The target is an auxin-responsive protein from Mesangiospermae.

Target sequence: MKPPVRTYTKVQKQGSVGRSIDVTGFRDYHELRSAIACMFGLQGKLEHPGSSDWKLVYVDYENDVLLVGDDPWEEFINCVRCIRILSPSEVQQMSENGMHVLNDCIQAA

Starting binder sequence: MHEFLIGYVKKELKKIMSEYAKDPQIIRLKFNNLARRVRVELREELGASEEEVAKFTEILKRIFQEALDEQKAKEAQ

Folding the sequences together gives this model.
């Protein structure tokens, strides 16, 4: 038995107005990454996670921070609570105390 | 039973730490993904209660912290 799927997920980037998306409206991670990149003017920076220093992470309903794309798509859409775009400098800051850079994502109403 | 999952986690964590040795923030994120997959396995394939999942999650956190401590000790040599 699966929990109800939430249809709106907040996507945030430092210094930008957040957006809400329906992750179930995409077929896979590539479509999701492309849409988010377009929304935030980051075309080319999110589409190929292994070749870019930008990271796309999410917070699940257990408040863990996870990389987008490491799990099967079906599992991701059932557990994602909010998504955060991390610039290379924000990723570097995570090595010491990165949870505070995700406060807005965790506080998403 | 859980010994198999512990062995699996230790093996995968070694691979993560080797591949991302210069990116400790990525190691933590990758381990969080691994731990989430293990919690799903416990619930769905092994029928674990939430109490059992919580106990196993604490074991996973200890495994991760021990691996980090070992890496720091080696870097200090």
């Amino acid at each position: 038995m699966k929990p109800p799927v939430r249809t709106y997920t907040k996507v945030q980037k430092q210094g930008s107005v957040g957006r809400s998306i329906d992750v179930t409206g995409f077929r896979d991670y590539h479509e999701l990454r492309s849409a988010i990149a377009c929304m935030f003017g980051l075309q080319g920076k999110l589409e190929h996670p292994g070749s870019s220093d930008w990271k796309l992470v999410y917070v699940d309903y257990e408040n863990d921070v996870l990389l987008v794309g490491d799990d099967p798509w079906e599992e991701f859409i059932n557990c994602v609570r909010c998504i955060r775009i991390l610039s290379p400098s924000e990723v570097q800051q995570m090595s010491e105390n990165g949870m505070h850079v995700l406060n807005d994502c965790i506080q998403a109403a | 039973m859980h010994e198999f999952l512990i062995g699996y986690v230790k093996k995968e964590l070694k691979k993560i730490m080797s591949e991302y040795a210069k990116d400790p923030q990525i190691i933590r994120l990758k381990f969080n993904n691994l731990a989430r997959r293990v919690r799903v396995e416990l619930r769905e394939e092994l029928g674990a209660s939430e109490e059992e999942v919580a106990k196993f999650t604490e074991i996973l956190k200890r495994i991760f912290q021990e691996a980090l401590d070992e890496q720091k000790a080696k870097e200090a040599q």

Every structure and every shift in binding described here is computed, and none is measured in the lab.

## Variant 1: M1G+E45K

The starting design is our first lead. Its Met1, at the tip of the chain, and Glu45, in its second helix, have no lasting contact with the target. Following M1G+E45K, the target is predicted to be bound better, so this variant becomes the current lead.

Neither new residue reaches the target, and the binder's Lys30 stops packing against target Asp70. The contacts do not explain the gain. Trading glutamate for lysine may suit the acidic binding site from a distance, but the two changes cannot be credited separately.

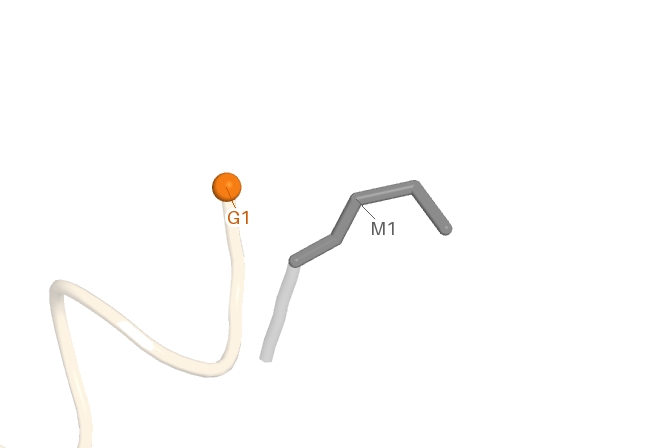
M1G, with no target residue near enough to draw; close-ups show the old side chain in gray, the new one in orange and target residues in blue. Only one of the repeated predictions is pictured each time, with dashes for its possible hydrogen bonds; the text follows the consensus of the predictions, so the two can differ.

## Variant 2: Q25R

Gln25, in the binder's second helix, rests against target Met94 and Ser95. With Q25R, the binder is predicted to be on par with the current lead, which stays in place.

Arg25 hydrogen-bonds to the backbone of target Val91 and Gln92 and packs against Gln92 and Met94. The binder's Arg28 and Lys30 also settle against target Glu96 and Asp70, respectively. Extra contacts need not help: the cost of ordering a long, flexible side chain may offset them.

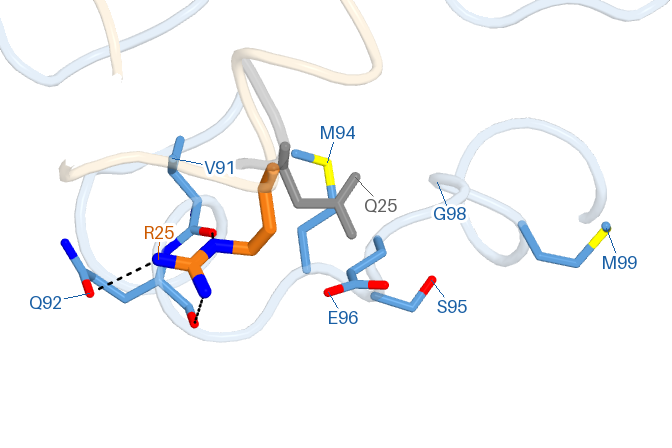
Q25R beside target Val91, Gln92, Met94, Ser95 and Glu96.

## Variant 3: R28Q

Arg28 sits on the same binder helix, without a consistent partner on the target. Checked in silico, R28Q looks like an upgrade, and it is carried forward.

Gln28 lies against Asn97 in a target loop, and the binder's Lys30 regains its packing on target Asp70. A shorter, neutral amide plausibly fits beside this polar loop more easily than arginine does.

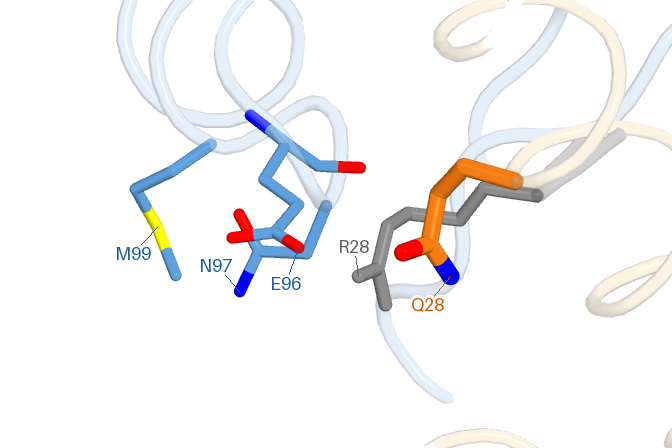
R28Q near target Glu96, Asn97 and Met99.

## Variant 4: R36Y

The binder's Arg36 packs against target Leu66 and Cys79 and forms a salt bridge with Glu75. R36Y is predicted to be a major setback, and the current lead stands.

The variant has no reliable modelled placement on the target, so its contacts cannot be read. Tyrosine probably cannot replace a residue that offers both a flexible stem for packing and a positive tip for the surrounding acids.

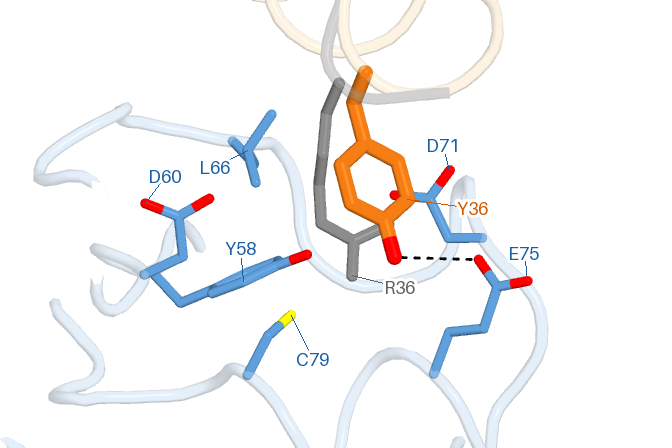
R36Y with target Tyr58, Asp60, Leu66, Asp71, Glu75 and Cys79.

## Variant 5: K30R+N32Q

The binder's Lys30 lies against target Leu67 and Asp70, forming a salt bridge with the latter. Its Asn32 hydrogen-bonds to the backbone of Val65 in a target strand. For K30R+N32Q, predicted binding moves downward, and neither change is kept.

Arg30 preserves the salt bridge and the Leu67 contact, but Gln32 only grazes Val65 and Leu66. Elsewhere, the binder's Asp23 pairs with target Lys55, its Gln25 rearranges, and its Gln28 leaves target Asn97. The lost backbone hydrogen bond is a plausible cause, although either change could be responsible.

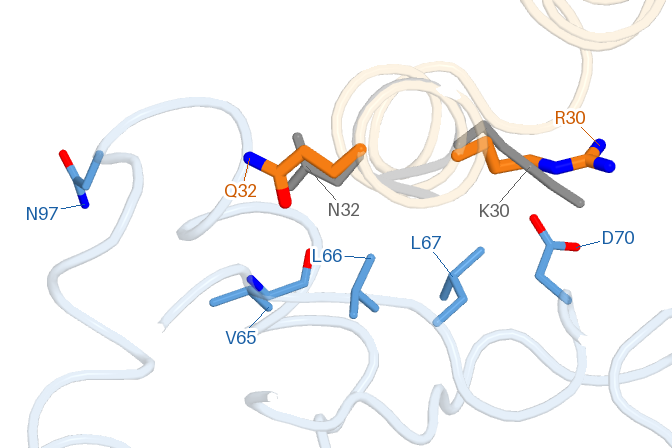
K30R+N32Q with target Val65, Leu66, Leu67 and Asp70.

## Variant 6: V40K

Val40, further along the binder's second helix, just brushes Glu75 on a target helix. After V40K, the target is expected to be bound far better, making this variant the current lead.

Lys40 also makes only glancing contact with Glu75 in this model. Nearby, the binder's Arg36 gains a hydrogen bond to target Tyr58 and a salt bridge with Asp71, while its Asn33 loses contact with target Asp70 and the Leu67 backbone. Binder Gln25 picks up target Ser95, and binder Gln28 leaves Asn97. The likely benefit is a positive charge facing an acidic patch, perhaps helped by the resettled Arg36.

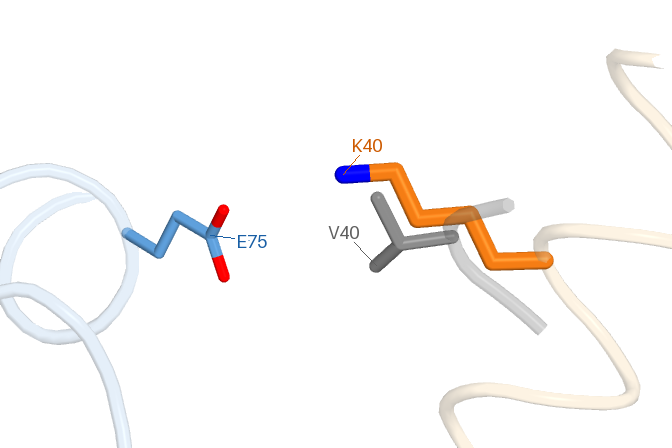
V40K opposite target Glu75.

## Variant 7: G7K

Gly7 belongs to the binder's first helix and makes no regular contact with the target. With G7K, the model predicts a far poorer binder than the current lead, so the variant is set aside.

Lys7 does not engage the target either, and the contacts offer no explanation for the drop.

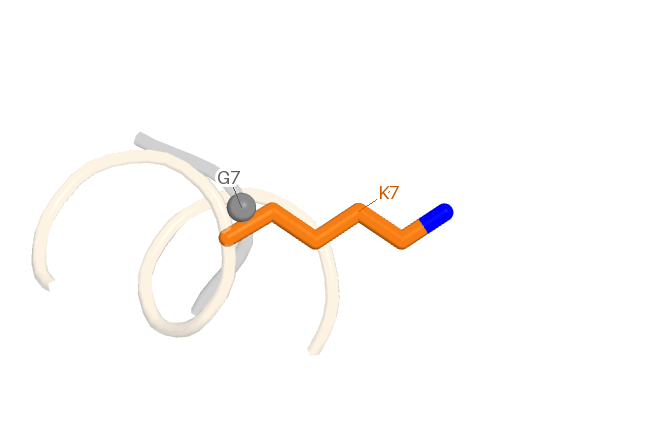
G7K, with no target residue close enough to show.

## Variant 8: N33D+R36A

The binder's Asn33 touches target Leu66 and hydrogen-bonds to Asp71. Its Arg36 now hydrogen-bonds to Tyr58, forms salt bridges with Asp60 and Asp71, and leans on Leu66. Tested in silico, N33D+R36A looks like a severe downgrade, and the current lead is unchanged.

No dependable binding arrangement emerges. Alanine removes the arginine's charge and reach, while aspartate brings a negative charge toward target Asp71. Either could account for the result.

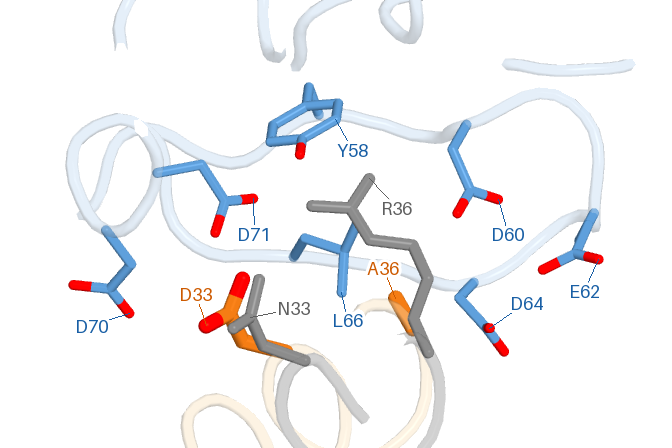
N33D+R36A with target Tyr58, Asp60, Leu66, Asp70 and Asp71.

## Variant 9: R37E

The binder's Arg37 only skims Asp70 and Asp71 in a target loop. R37E is likely a large step backward in predicted binding and is not adopted.

Glu37 finds no stable partner, and the binder's Asn33 loses its hydrogen bond to target Asp71. Repulsion between the new glutamate and the acidic loop is a reasonable explanation. Charge can matter even where direct contact is faint.

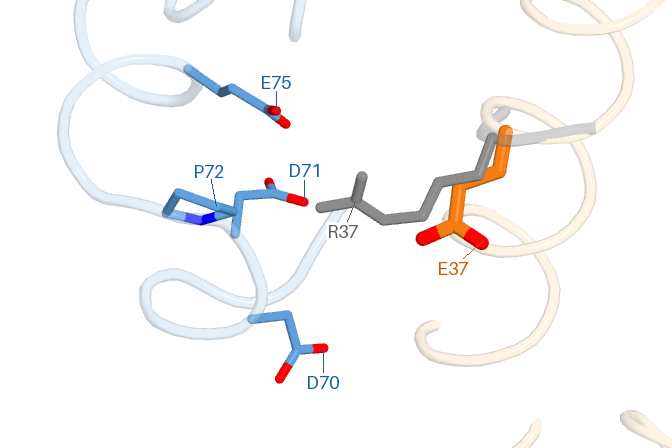
R37E facing target Asp70, Asp71, Pro72 and Glu75.

## Variant 10: N33Q

In the current lead, Asn33 packs against target Leu66 and hydrogen-bonds to Asp71. With N33Q, the computed direction is sharply downward, so asparagine stays.

Gln33 keeps both interactions and adds packing against Asp70 and Asp71, so the contacts alone do not explain the loss. One possibility is that the extra methylene group crowds a spot where the binder helix must sit close to the target.

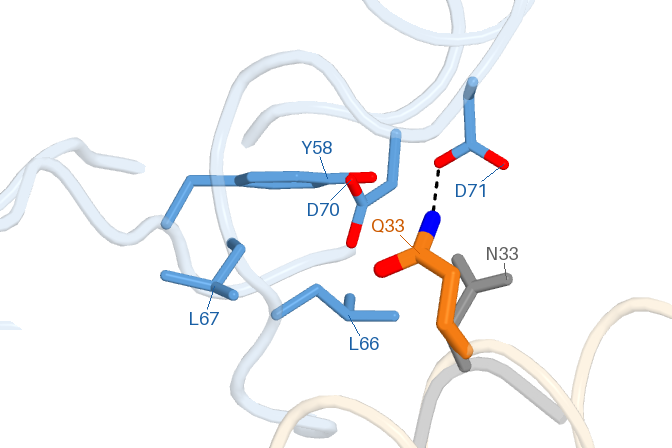
N33Q among target Tyr58, Leu66, Leu67, Asp70 and Asp71.

## Variant 11: G7K+E44R

Neither Gly7 in the binder's first helix nor Glu44 in its second has a persistent target contact. Following G7K+E44R, the target is predicted to be bound better than by the current lead, and both changes are carried forward.

Lys7 and Arg44 remain without partners on the target. Because G7K alone fares far worse on the same background, E44R appears to make the difference, possibly by making the binder more positive toward an acidic site. E44R is not tested alone, so whether Lys7 helps or is merely tolerated remains unknown.

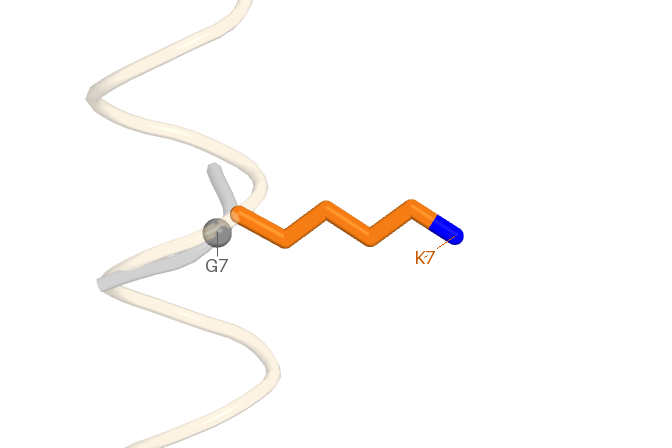
G7K from the G7K+E44R variant, with no target residue in drawing range.

## Variant 12: K30M

The binder's Lys30 packs against target Leu67 and Asp70 and pairs its charge with Asp70. K30M gives a poorer predicted binder than the current lead and is dropped.

Met30 has only a light touch on Leu67, and the salt bridge is gone. The binder's Asn33 shifts from target Asp71 toward Leu66 and Leu67, and its Arg36 loses the hydrogen bond to Tyr58. Methionine is similar to lysine in length, so the missing charge is the likely problem.

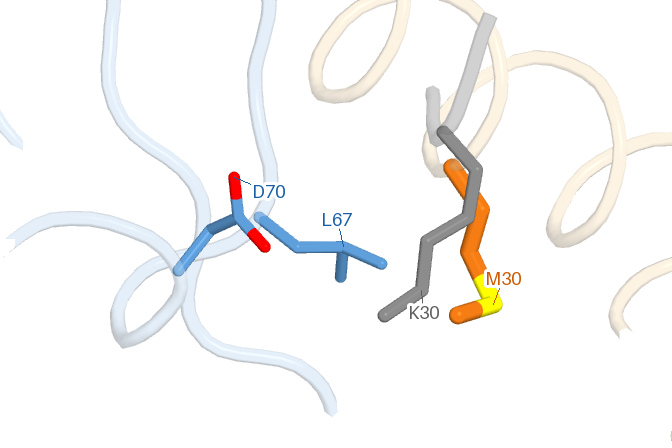
K30M next to target Leu67 and Asp70.

## Variant 13: E41Y+A54K

Glu41 in the binder's second helix and Ala54 in its third have no sustained contact with the target. Checked in silico, E41Y+A54K looks like a wash, and the current lead remains.

Tyr41 and Lys54 stay clear of the target too. The binder becomes more positive without a predicted gain, which suggests that placement matters more than net charge.

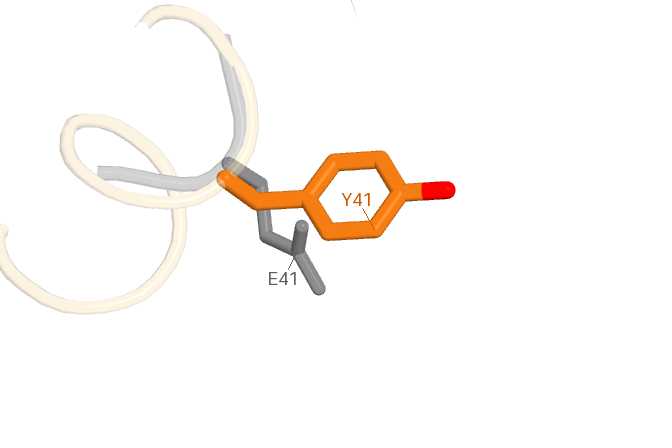
E41Y from the E41Y+A54K variant, with no target residue nearby to draw.

## Variant 14: E41Y+F56M

Here the Glu41 change is paired with one at Phe56, a residue of the binder's third helix that also has no lasting target contact. E41Y+F56M is likely neutral for predicted binding and is not carried forward.

Neither new side chain engages the target, although the binder's Asn33 gains packing against target Leu66. These positions seem to tolerate the changes, though opposing effects could be cancelling.

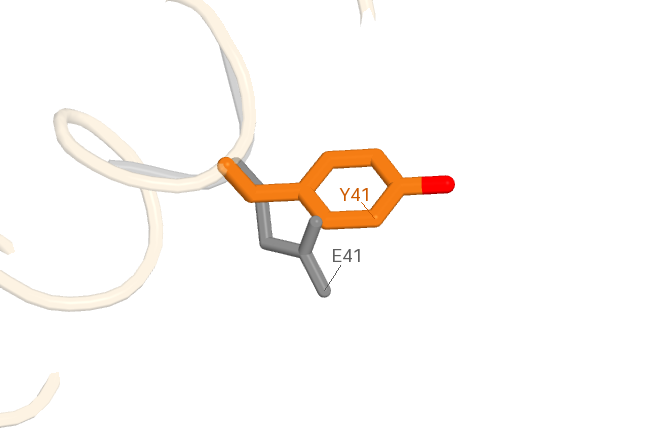
E41Y from the E41Y+F56M variant, again with no target residue close enough to appear.

## Variant 15: N32S+R39E

The binder's Asn32 hydrogen-bonds to the backbone of target Val65, and its Arg39 forms salt bridges with target Glu62 and Asp64. For N32S+R39E, predicted binding heads steeply downward, and the current lead holds.

The model cannot place this variant on the target with confidence. Serine may be too short to reach the strand, and glutamate would repel the acids that arginine attracts. The two effects cannot be separated here.

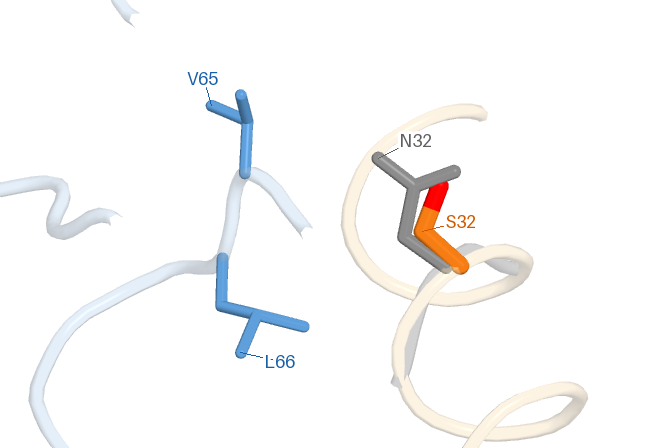
N32S near target Val65 and Leu66, with the variant overlaid on the earlier design's pose.

## Variant 16: R36H

The binder's Arg36 links target Tyr58, Asp60 and Asp71 while resting on Leu66. After R36H, the target is expected to be bound far worse than by the current lead, so arginine is retained.

His36 still touches Leu66 and hydrogen-bonds to Asp60, but the salt bridges and the Tyr58 bond disappear. The binder's Asn33 gains contacts with target Leu66 and Leu67. Shorter and mostly uncharged, histidine probably cannot span this acidic patch, in keeping with the other replacements at this position.

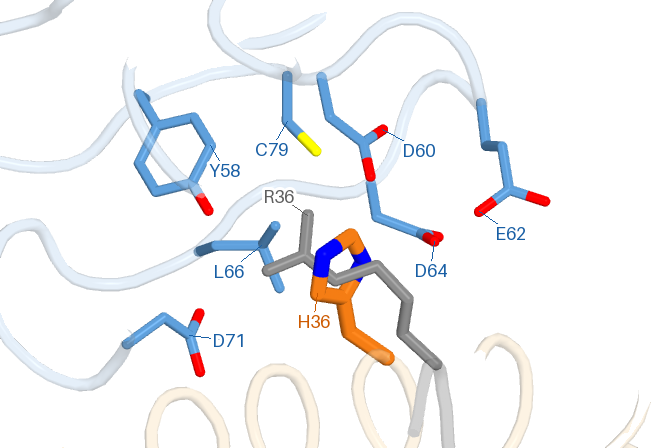
R36H with target Tyr58, Asp60, Leu66 and Asp71.

## The best design and what the target wants

The best design overall is variant 11, which carries M1G+G7K+R28Q+V40K+E44R+E45K. It is predicted to bind far better than the starting design, with a confidently modelled interface.

Final binder sequence: GHEFLIKYVKKELKKIMSEYAKDPQIIQLKFNNLARRVRKELRRKLGASEEEVAKFTEILKRIFQEALDEQKAKEAQ

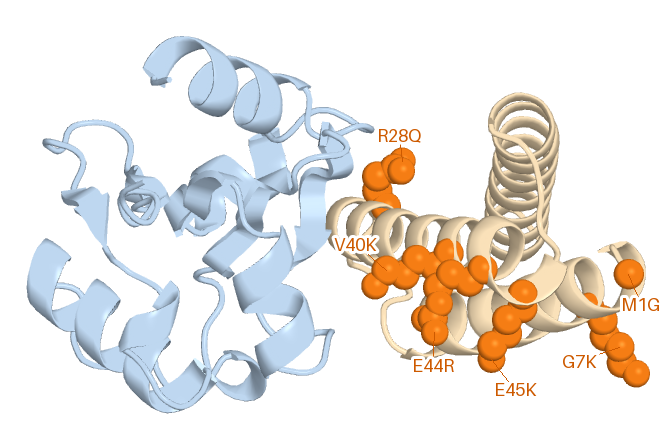
The final complex, with the target in pale blue, the binder in pale orange and the side chains that differ from the start as orange spheres.

The predictions favor a binder whose second helix presents long, positive side chains to the target's acids. Arg36 is central, reaching Asp60, Asp71, Tyr58 and Leu66. Lys30 pairs with Asp70, Arg39 with Glu62 and Asp64, and Arg43 with Glu62. In the final model, Lys40 also forms a salt bridge with Glu75.

Among these charges, the predictions favor neutral amides: compact Asn32 for the target's Val65 backbone, Asn33 for Asp71, and Gln28 beside Glu96 and Asn97. Binder Gln25 bonds to the Gln92 backbone and touches Met94, though arginine does about as well there. Binder Leu29 supplies nonpolar packing on Val65, Leu67 and Met94, and Ile26 rests on Lys55, but neither is varied here.

The predictions argue against replacing Arg36, removing the charge at binder position 30, lengthening Asn33, or pointing acidic residues at this site, even from its rim. They also favor keeping Asn32 and Arg39, although those are changed only in combinations. Away from the interface, extra positive charge gives mixed predicted results, so each such change is best judged in the exact design that will carry it.